# Mutating a minibinder against methionine–tRNA ligase

The target is methionine–tRNA ligase, possibly a single domain of it: MANKEIIEISEFAKLDLRIGKIENAERIKGSKKLIKLDVDVGNEMRQMVAGIAEDYNPEDLIGELIPVLTNLKPVKLMGVESQGMILAVEVNGKPILLHPDREAPAGSRIR

The starting design is a 79-residue minibinder: DSDNRDATEIDYKNKWIDVVADYSTKILYVYIFEKGQASAYPLPFEEDYGGKEFILNSKEELKKKAKEILPLLIKFAEQ

In silico complex, binder last:
């Protein structure tokens, strides 16, 4: 995609971005790429599906802090509901996870 | 045995395609994702193929449908 349009600050303000803590992670049966995550976003647990299994082992993800968009319309993948979006860096078609440079409580807002 | 599921996962340009046949439920799941996105959030394209289920009658029909739809998915992934 070429350049995206310039947006107003009010459009950015619609995003509910928070730090989530991965509390559980498991590969989705029959998939080489999909991991089901249980993510603590402060006052609730969210289930999310991530296409990162080729680059990350589930056991290594537990306890990690990640930036999440929490007010995204859910989608269902093979019967598993995904309730948000994990923000990551794309390098050569591969996602690289982001973490805060120091400790932050689950549910901390990202602005 | 692959636990009653077969998956075809194809990298194509800046996208990846996931076609999953679940033989126990007889559902074929069809998804297109952007590469590099950590979340598995399927793309809509022409409203139909970016996150679609086909309920079929047999393992053989699931396999046949998967073979039929894969070239269409590649064509849509080029957009």
């Amino acid at each position: 995609m070429a350049n995206k349009e310039i947006i107003e600050i009010s459009e950015f303000a619609k995003l509910d971005l928070r730090i989530g803590k991965i509390e559980n992670a498991e590969r989705i049966k029959g998939s080489k790429k999909l991991i089901k995550l249980d993510v603590d976003v402060g006052n609730e647990m969210r289930q999310m599906v991530a296409g990162i299994a080729e680059d990350y082992n589930p056991e290594d993800l537990i306890g990690e802090l990640i930036p999440v968009l929490t007010n995204l319309k859910p989608v269902k993948l093979m019967g598993v509901e995904s309730q948000g979006m994990i923000l990551a860096v794309e390098v050569n078609g591969k996602p690289i996870l982001l973490h805060p440079d120091r400790e932050a409580p689950a549910g901390s807002r990202i602005r | 045995d692959s636990d009653n599921r077969d998956a075809t996962e194809i990298d194509y340009k800046n996208k990846w395609i996931d076609v999953v046949a679940d033989y126990s439920t007889k559902i074929l799941y069809v998804y297109i994702f952007e590469k590099g996105q950590a979340s598995a959030y399927p793309l809509p394209f022409e409203e139909d193929y970016g996150g679609k289920e086909f309920i079929l009658n047999s393992k053989e029909e699931l396999k046949k449908k998967a073979k039929e739809i894969l070239p269409l998915l590649i064509k849509f992934a080029e957009q």

On the target, the site includes a lysine-rich loop from Lys29 to Leu34, the segment from Val49 to Ile52, and a largely hydrophobic stretch from Leu72 to Gly79, with Met85, Ile86 and Gly93 also within reach. The binder meets it with three strands and a loop running from Lys35 to Pro42.

All structures here are predicted, and each binding outcome is computed from them rather than measured. Every variant is made from the running best and compared with it. Mutations are always in the binder, and target residues are identified as such.

## Tyr31Phe

Tyr31, on the binder's third strand, rests against target Leu77 and Met78 and hydrogen-bonds to the Met78 backbone. What happens when its hydroxyl is removed?

Computed binding goes down sharply, and the starting design remains the running best. The variant cannot be placed reliably on the target. Phenylalanine keeps the ring but cannot make the side-chain hydrogen bond, which may help position the binder in this design.

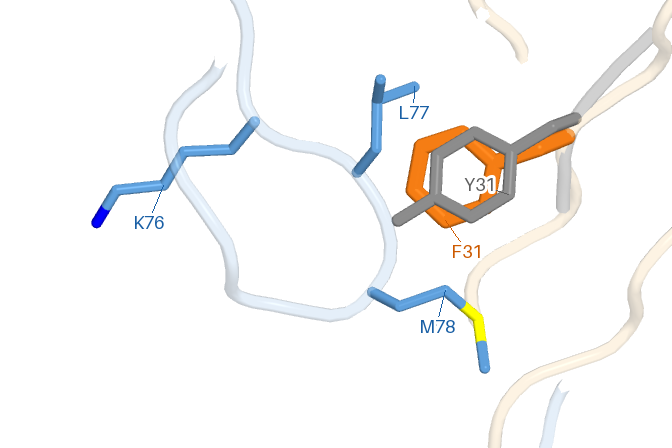
Tyr31Phe beside target Lys76, Leu77 and Met78, with the old side chain in gray, the new one in orange and target residues in blue. These views use one predicted model apiece and draw its polar contacts as dashes; a bond that most other predictions lack is treated as absent in the text.

## Ile55Lys

Ile55, on the fourth strand, has no lasting contact with the target. How does a positive charge fare here?

The variant ranks about the same and is not kept. Lysine also stays clear of the target, which probably explains the indifference.

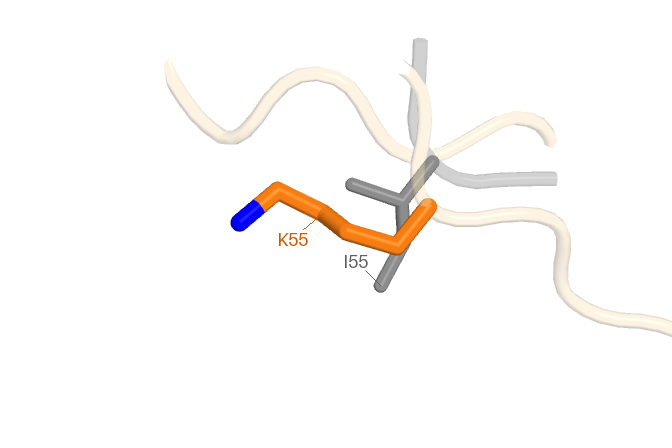
Ile55Lys, with no target residue close enough to draw.

## Glu9Tyr and Gly36Trp

Glu9, on the first strand, hydrogen-bonds to target Ser31 and the Lys32 backbone and lies against Lys32 and Lys33. Gly36, in the binding loop, forms a backbone hydrogen bond with target Gly93. What do aromatic side chains do at these positions?

The result is a large predicted loss, with no dependable binding pose, and both mutations are dropped. Tyrosine removes a negative charge beside target lysines, while tryptophan may crowd a close backbone approach. Either or both could be responsible.

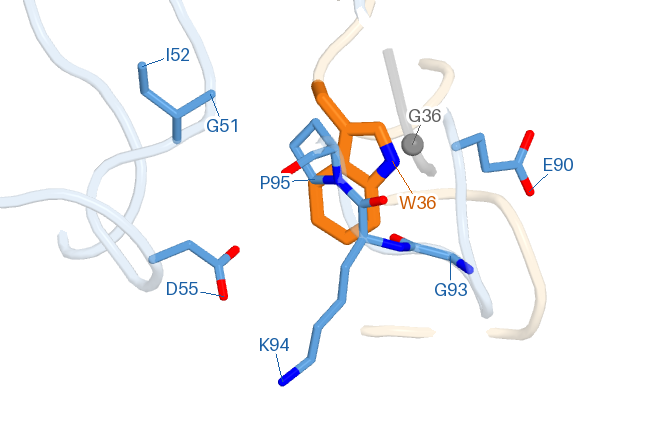
Gly36Trp laid onto the earlier design's pose, near target Gly51, Glu90, Gly93 and Pro95.

## Ser39Leu

Ser39, in the binding loop, touches target Met85 and hydrogen-bonds to the backbone of target Ile86. How does leucine compare beside these hydrophobic neighbors?

Predicted affinity falls steeply, so serine stays for this round. The modelled pose becomes uncertain. Hydrophobic neighbors do not guarantee free space, and leucine is probably too bulky where the chains run so close.

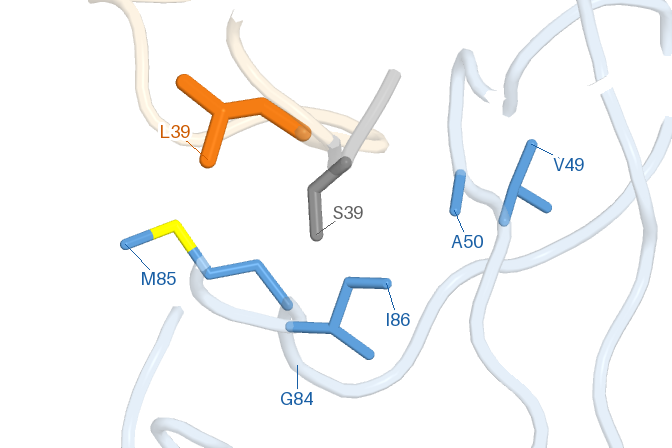
Ser39Leu near target Val49, Met85 and Ile86.

## Pro42Lys

Pro42, also in the binding loop, sits against target Val75 and Leu77. What follows from putting lysine there?

This variant ranks worse and is set aside. No trustworthy pose emerges. A flexible, charged side chain is likely a poor substitute for a ring that both stiffens the loop and covers a nonpolar patch.

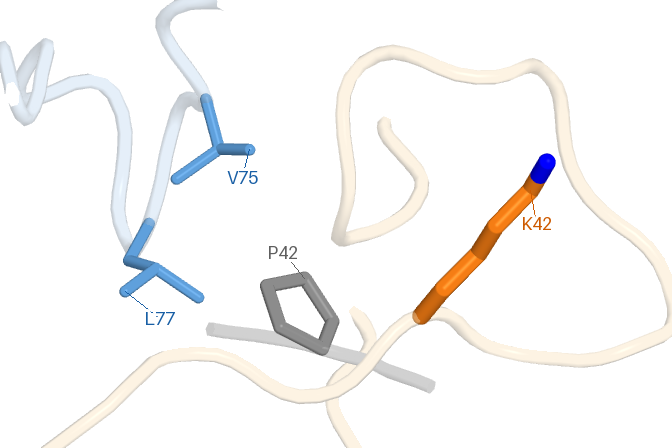
Pro42Lys beside target Val75 and Leu77.

## Ala40Val

Ala40 touches target Val49 and pairs with it through a backbone hydrogen bond. What is the effect of a slightly larger, branched side chain?

The calculation disfavors valine and leaves the binder's placement unresolved, so alanine is retained. The extra methyl groups may hold the backbones too far apart.

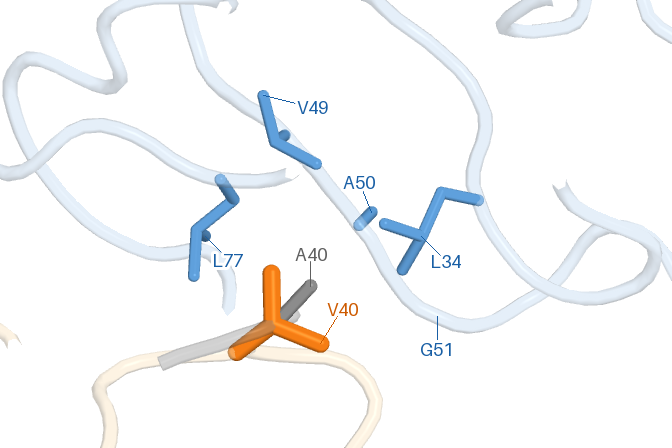
Ala40Val among target Leu34, Val49, Ala50, Gly51 and Leu77.

## Ser39Gly

Ser39 still contacts target Met85 and hydrogen-bonds to the Ile86 backbone. What if it has no side chain at all?

Computed binding goes up, and this variant becomes the running best. Gly39 gives up the Met85 contact and bonds to target Ile86 backbone to backbone. Together with the leucine result, this suggests that the position rewards a close main-chain approach over side-chain burial.

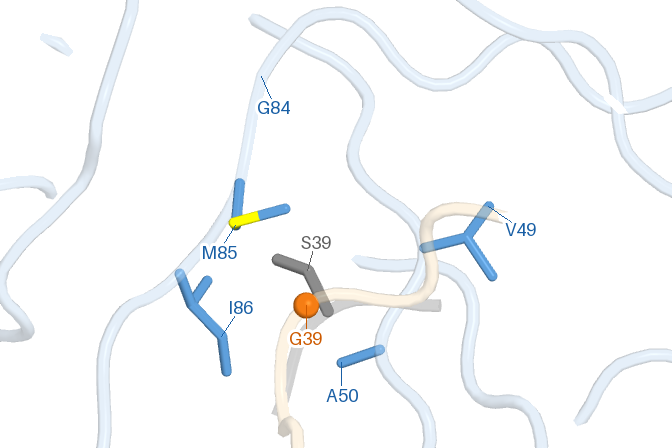
Ser39Gly near target Val49, Met85 and Ile86.

## Tyr31Leu, Phe33Trp and Lys35Leu

Tyr31 and Phe33, both on the third strand, touch target Leu77, and Tyr31 also hydrogen-bonds to the target's Met78 backbone. Lys35 lies against target Gly93. How does this hydrophobic rearrangement fare?

Predicted affinity holds roughly steady, and the mutations are not adopted. Leu31 keeps the Leu77 contact, Trp33 meets target Lys33 and Leu34, and Leu35 only grazes the target. Binder Asp11 loses its salt bridge to target Lys33, Trp16 its contact with target Leu34, and Ala40 its backbone bond to target Val49.

New packing may offset these losses. The Tyr31 hydroxyl is evidently dispensable in this combination, despite the phenylalanine result.

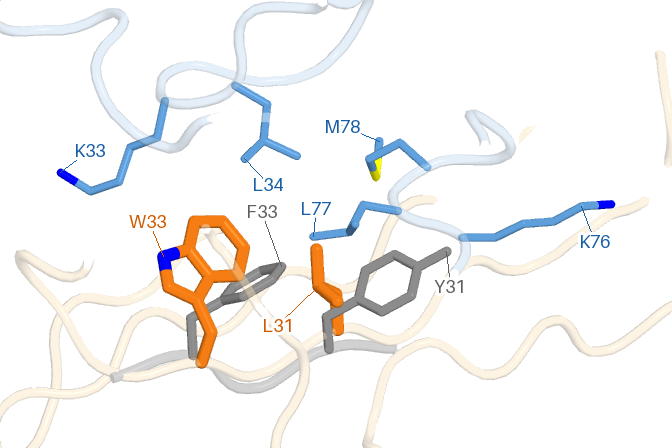
Tyr31Leu and Phe33Trp with target Lys33, Leu34, Leu77 and Met78.

## Arg5Lys and Tyr41Phe

Arg5, on the first strand, hydrogen-bonds to the backbone of target Lys29. Tyr41, in the binding loop, covers target Leu72, Val75 and Met85 and hydrogen-bonds to the Lys73 backbone. What comes of these conservative mutations?

They bring a predicted loss and are discarded. Lys5 merely brushes target Lys29 and Gly30, and Phe41 has no stable contact. The tyrosine hydroxyl may anchor its ring, although the blame cannot be separated from the change at position 5.

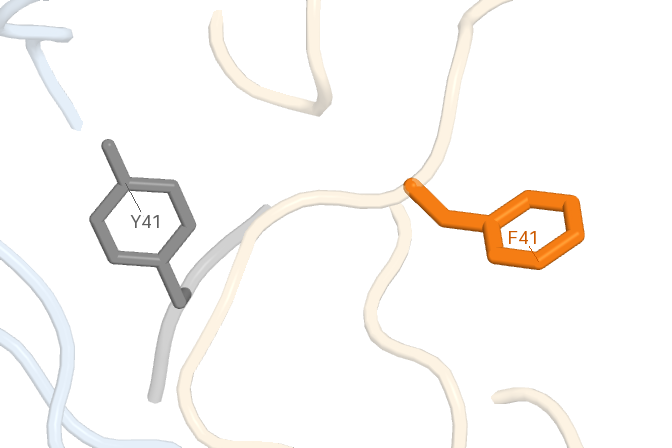
Tyr41Phe, with the old binder laid onto the new pose and no target residue close enough to draw.

## Phe33Leu

Phe33 leans on target Leu77. How does a smaller hydrophobic residue compare?

Leucine is favored by the calculation and joins the running best. It touches target Leu34 and Leu77 only lightly, while binder Arg5 gains a hydrogen bond to the target's Met78 backbone. Binder Glu9, Asp11 and Trp16 lose contacts with target Lys32, Lys33 and Leu34, respectively. The binder may settle differently, but the contacts do not clearly explain the gain.

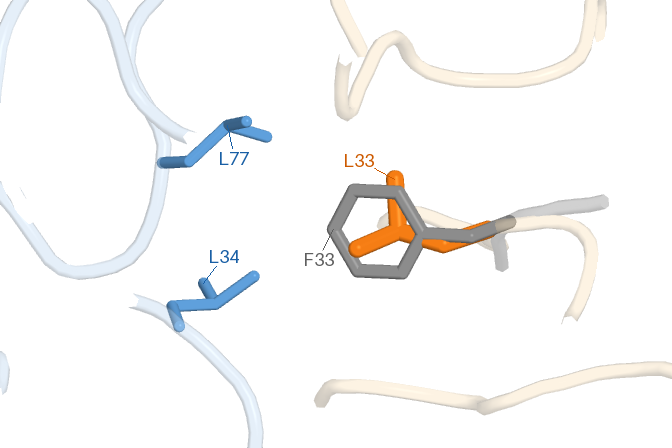
Phe33Leu beside target Leu34 and Leu77.

## Arg5Tyr, Thr25Glu and Lys26Leu

Arg5 now hydrogen-bonds to the backbone of target Met78. Thr25, in a loop, and Lys26, on the third strand, have no persistent target contacts. What does changing all three do?

Predicted affinity rises, and all three are carried forward. Tyr5 lies against target Lys29 and Gly30, while Glu25 and Leu26 stay off the interface. Binder Tyr29 gains contact with target Met78 and Gly79, and Tyr31 with target Leu34, though Glu9 loses its hydrogen bonds to target Ser31 and Lys32.

Added packing and a lower positive charge could both suit this lysine-rich site. No single mutation can be credited.

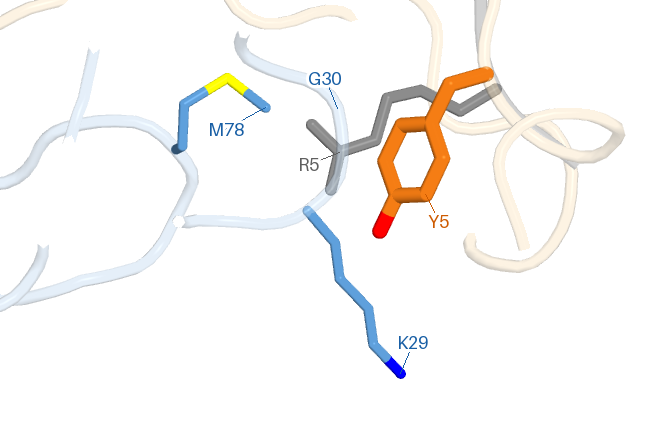
Arg5Tyr near target Lys29, Gly30 and Met78, with the old binder laid onto the new pose.

## Phe76Tyr

Phe76, in the binder's helix, makes no regular contact with the target. What does an added hydroxyl do?

Computed binding is essentially unchanged, so phenylalanine stays. Tyr76 is likewise out of contact. Binder Glu9 regains its bond to the target's Lys32 backbone, with no evident benefit.

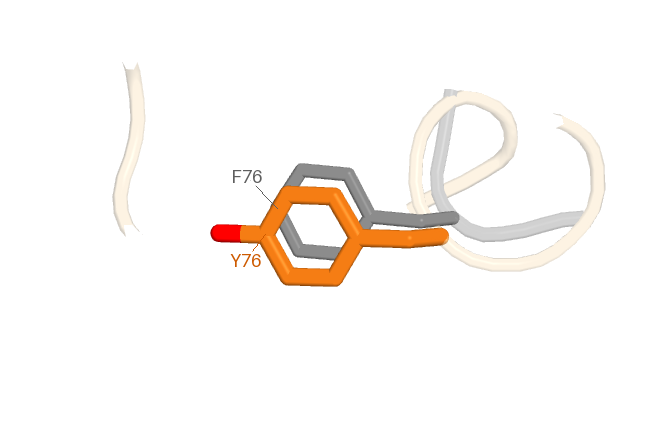
Phe76Tyr, with no target residue close enough to draw.

## Asp18Gly and Leu56Met

Asp18, on the second strand, forms a salt bridge with target Lys33 in the running best. Leu56, in a loop, has no steady partner on the target. How does this pair of mutations fare?

The variant ranks better and becomes the running best. Neither new residue holds a target contact. Binder Glu9 loses its own salt bridge to target Lys33 but recovers its hydrogen bonds to Ser31 and the Lys32 backbone. That rearrangement may be worth more than the salt bridges, though which mutation drives it is unknown.

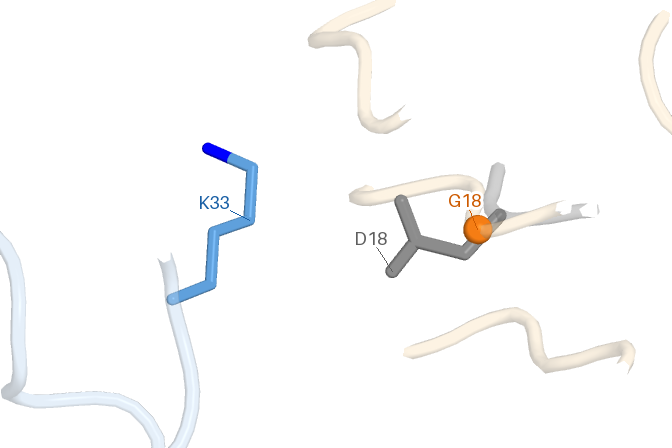
Asp18Gly beside target Lys33.

## Glu9Gln, Ala40Gly and Glu53Gln

Glu9 lies along target Ser31 to Lys33, hydrogen-bonding to Ser31 and the Lys32 backbone. Ala40 bonds to the target's Val49 backbone and touches Val49 and Ala50. Glu53, on the fourth strand, skims target Lys76 and Gly79. What happens on removing two charges and a methyl group?

The calculation strongly disfavors the variant, and it is dropped. Gln9 still hydrogen-bonds to the target backbone, at Gly30 and Lys32, and Gln53 remains marginal. Gly40 keeps only faint contacts and loses its backbone bond, as does neighboring Gly39, while Tyr31 leaves target Leu34.

A loosened binding loop is a plausible cause, implying that alanine fits between too much bulk and too little. The lost charges could also contribute.

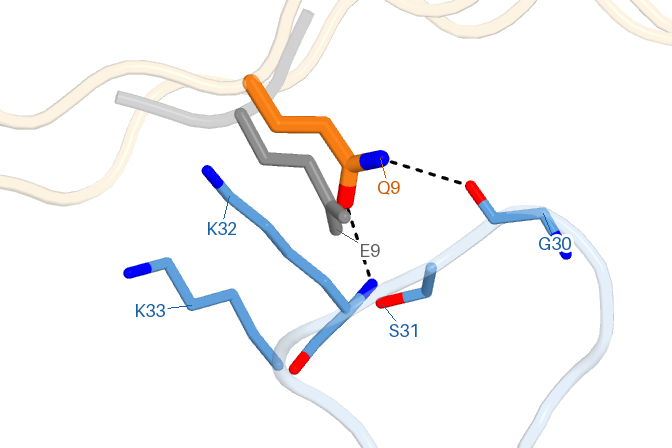
Glu9Gln beside target Gly30, Ser31, Lys32 and Lys33.

## Glu9Ser

Glu9 retains its hydrogen bonds and packing along target Ser31 to Lys33. How does a short polar side chain compare?

Computed binding goes down, so glutamate is kept. Ser9 scarcely reaches target Lys33. Binder Gly36 gains a backbone bond to target Gly93, but Tyr31 loses contact with target Leu34. With position 9 changed alone, the result suggests that glutamate's reach, charge or both matter here.

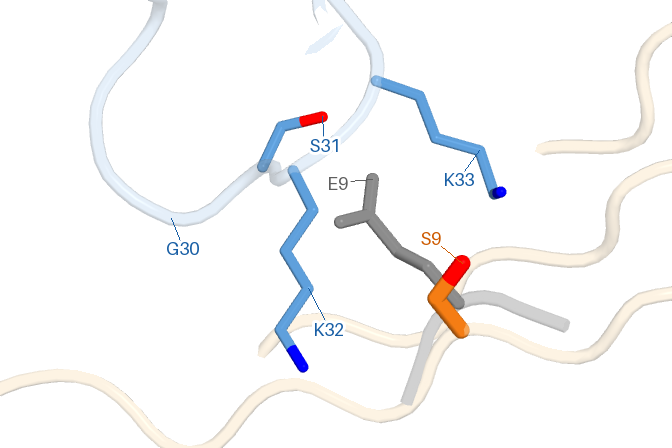
Glu9Ser beside target Gly30, Ser31, Lys32 and Lys33.

## Asp1Trp

Asp1, at the binder's N-terminus, makes only glancing contact with target Lys29. What does tryptophan do there?

Predicted affinity falls a long way, and the mutation is rejected. Trp1 finds no stable partner. Farther off, binder Tyr31 loses target Leu77, Ala40 loses target Ala50, and Tyr41 loses its bond to the target's Lys73 backbone. The missing negative charge may matter, but local contacts do not explain so widespread an effect.

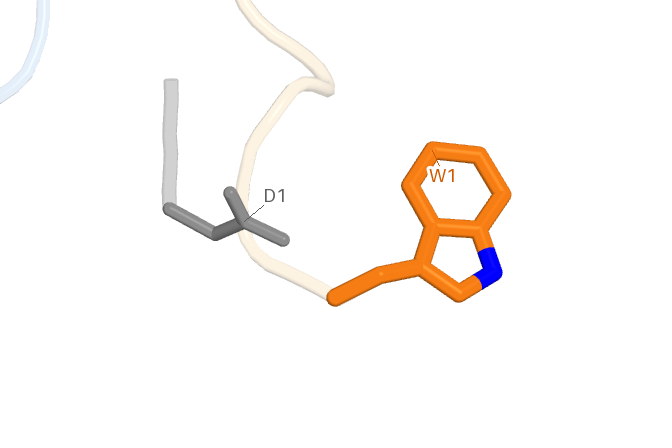
Asp1Trp, with the old binder laid onto the new pose and no target residue close enough to draw.

## Glu53Ala

Glu53 just reaches target Lys76 and Gly79. What is the effect of trimming it to alanine?

There is no clear predicted gain or loss, and the running best stands. Ala53 is out of contact, and binder Tyr31 slips off target Leu77. This charge seems dispensable, which makes Glu53Gln a less likely cause of the earlier triple mutant's decline.

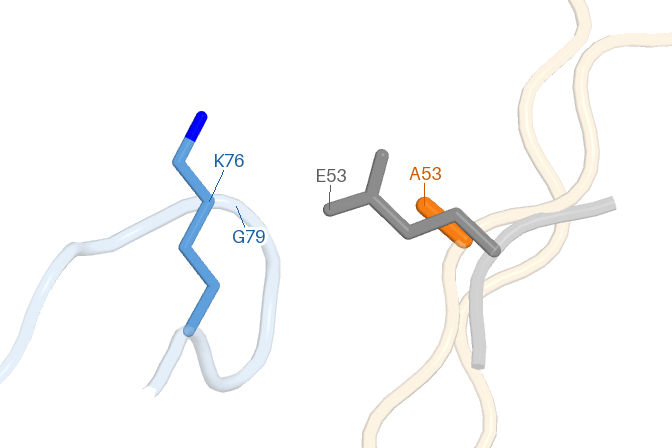
Glu53Ala near target Lys76 and Gly79.

## The final design

The overall best carries Arg5Tyr, Asp18Gly, Thr25Glu, Lys26Leu, Phe33Leu, Ser39Gly and Leu56Met. It ranks far better than the starting design, and its interface is predicted with confidence.

Its sequence is: DSDNYDATEIDYKNKWIGVVADYSELILYVYILEKGQAGAYPLPFEEDYGGKEFIMNSKEELKKKAKEILPLLIKFAEQ

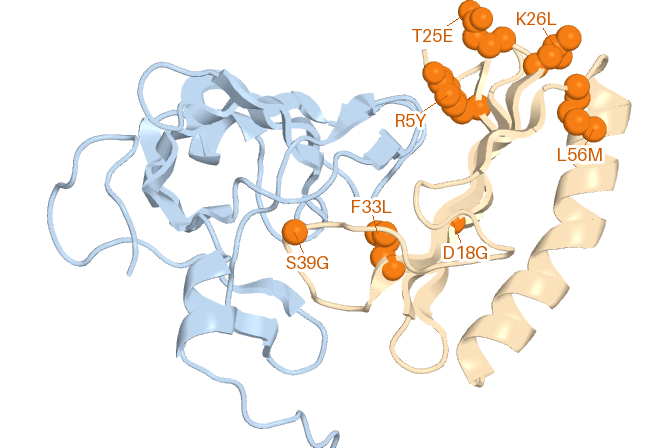
The final complex, with the target in pale blue, the binder in pale orange and side chains that differ from the start as orange spheres.

## What this target wants from a binder

The predictions favor a binding loop that approaches backbone to backbone, with binder Ala38, Gly39 and Ala40 bonding to target Gly51, Ile86 and Val49. Glycine does best of the residues tried at 39, and alanine at 40.

The target's hydrophobic stretch is covered by binder Tyr41 at Leu72 and Val75, Pro42 at Val75 and Leu77, and Val20, Tyr29, Tyr31 and Leu33 around Leu77 and Met78. The calculation prefers leucine to phenylalanine at 33 and supports keeping tyrosine at 31 and, less directly, at 41.

At the target's lysine-rich loop, the favored design uses binder Glu9 for hydrogen bonds, Asp11 for a salt bridge to target Lys33, and Tyr5 and Trp16 for packing. Not every salt bridge is needed, since the one from binder Asp18 is lost in a variant that ranks better.

The predictions argue against bulk at binder positions 39 and 40, lysine at 42, phenylalanine at 31, a shortened side chain at 9 and tryptophan at the N-terminus. The single mutations tried at 53, 55 and 76 make little computed difference.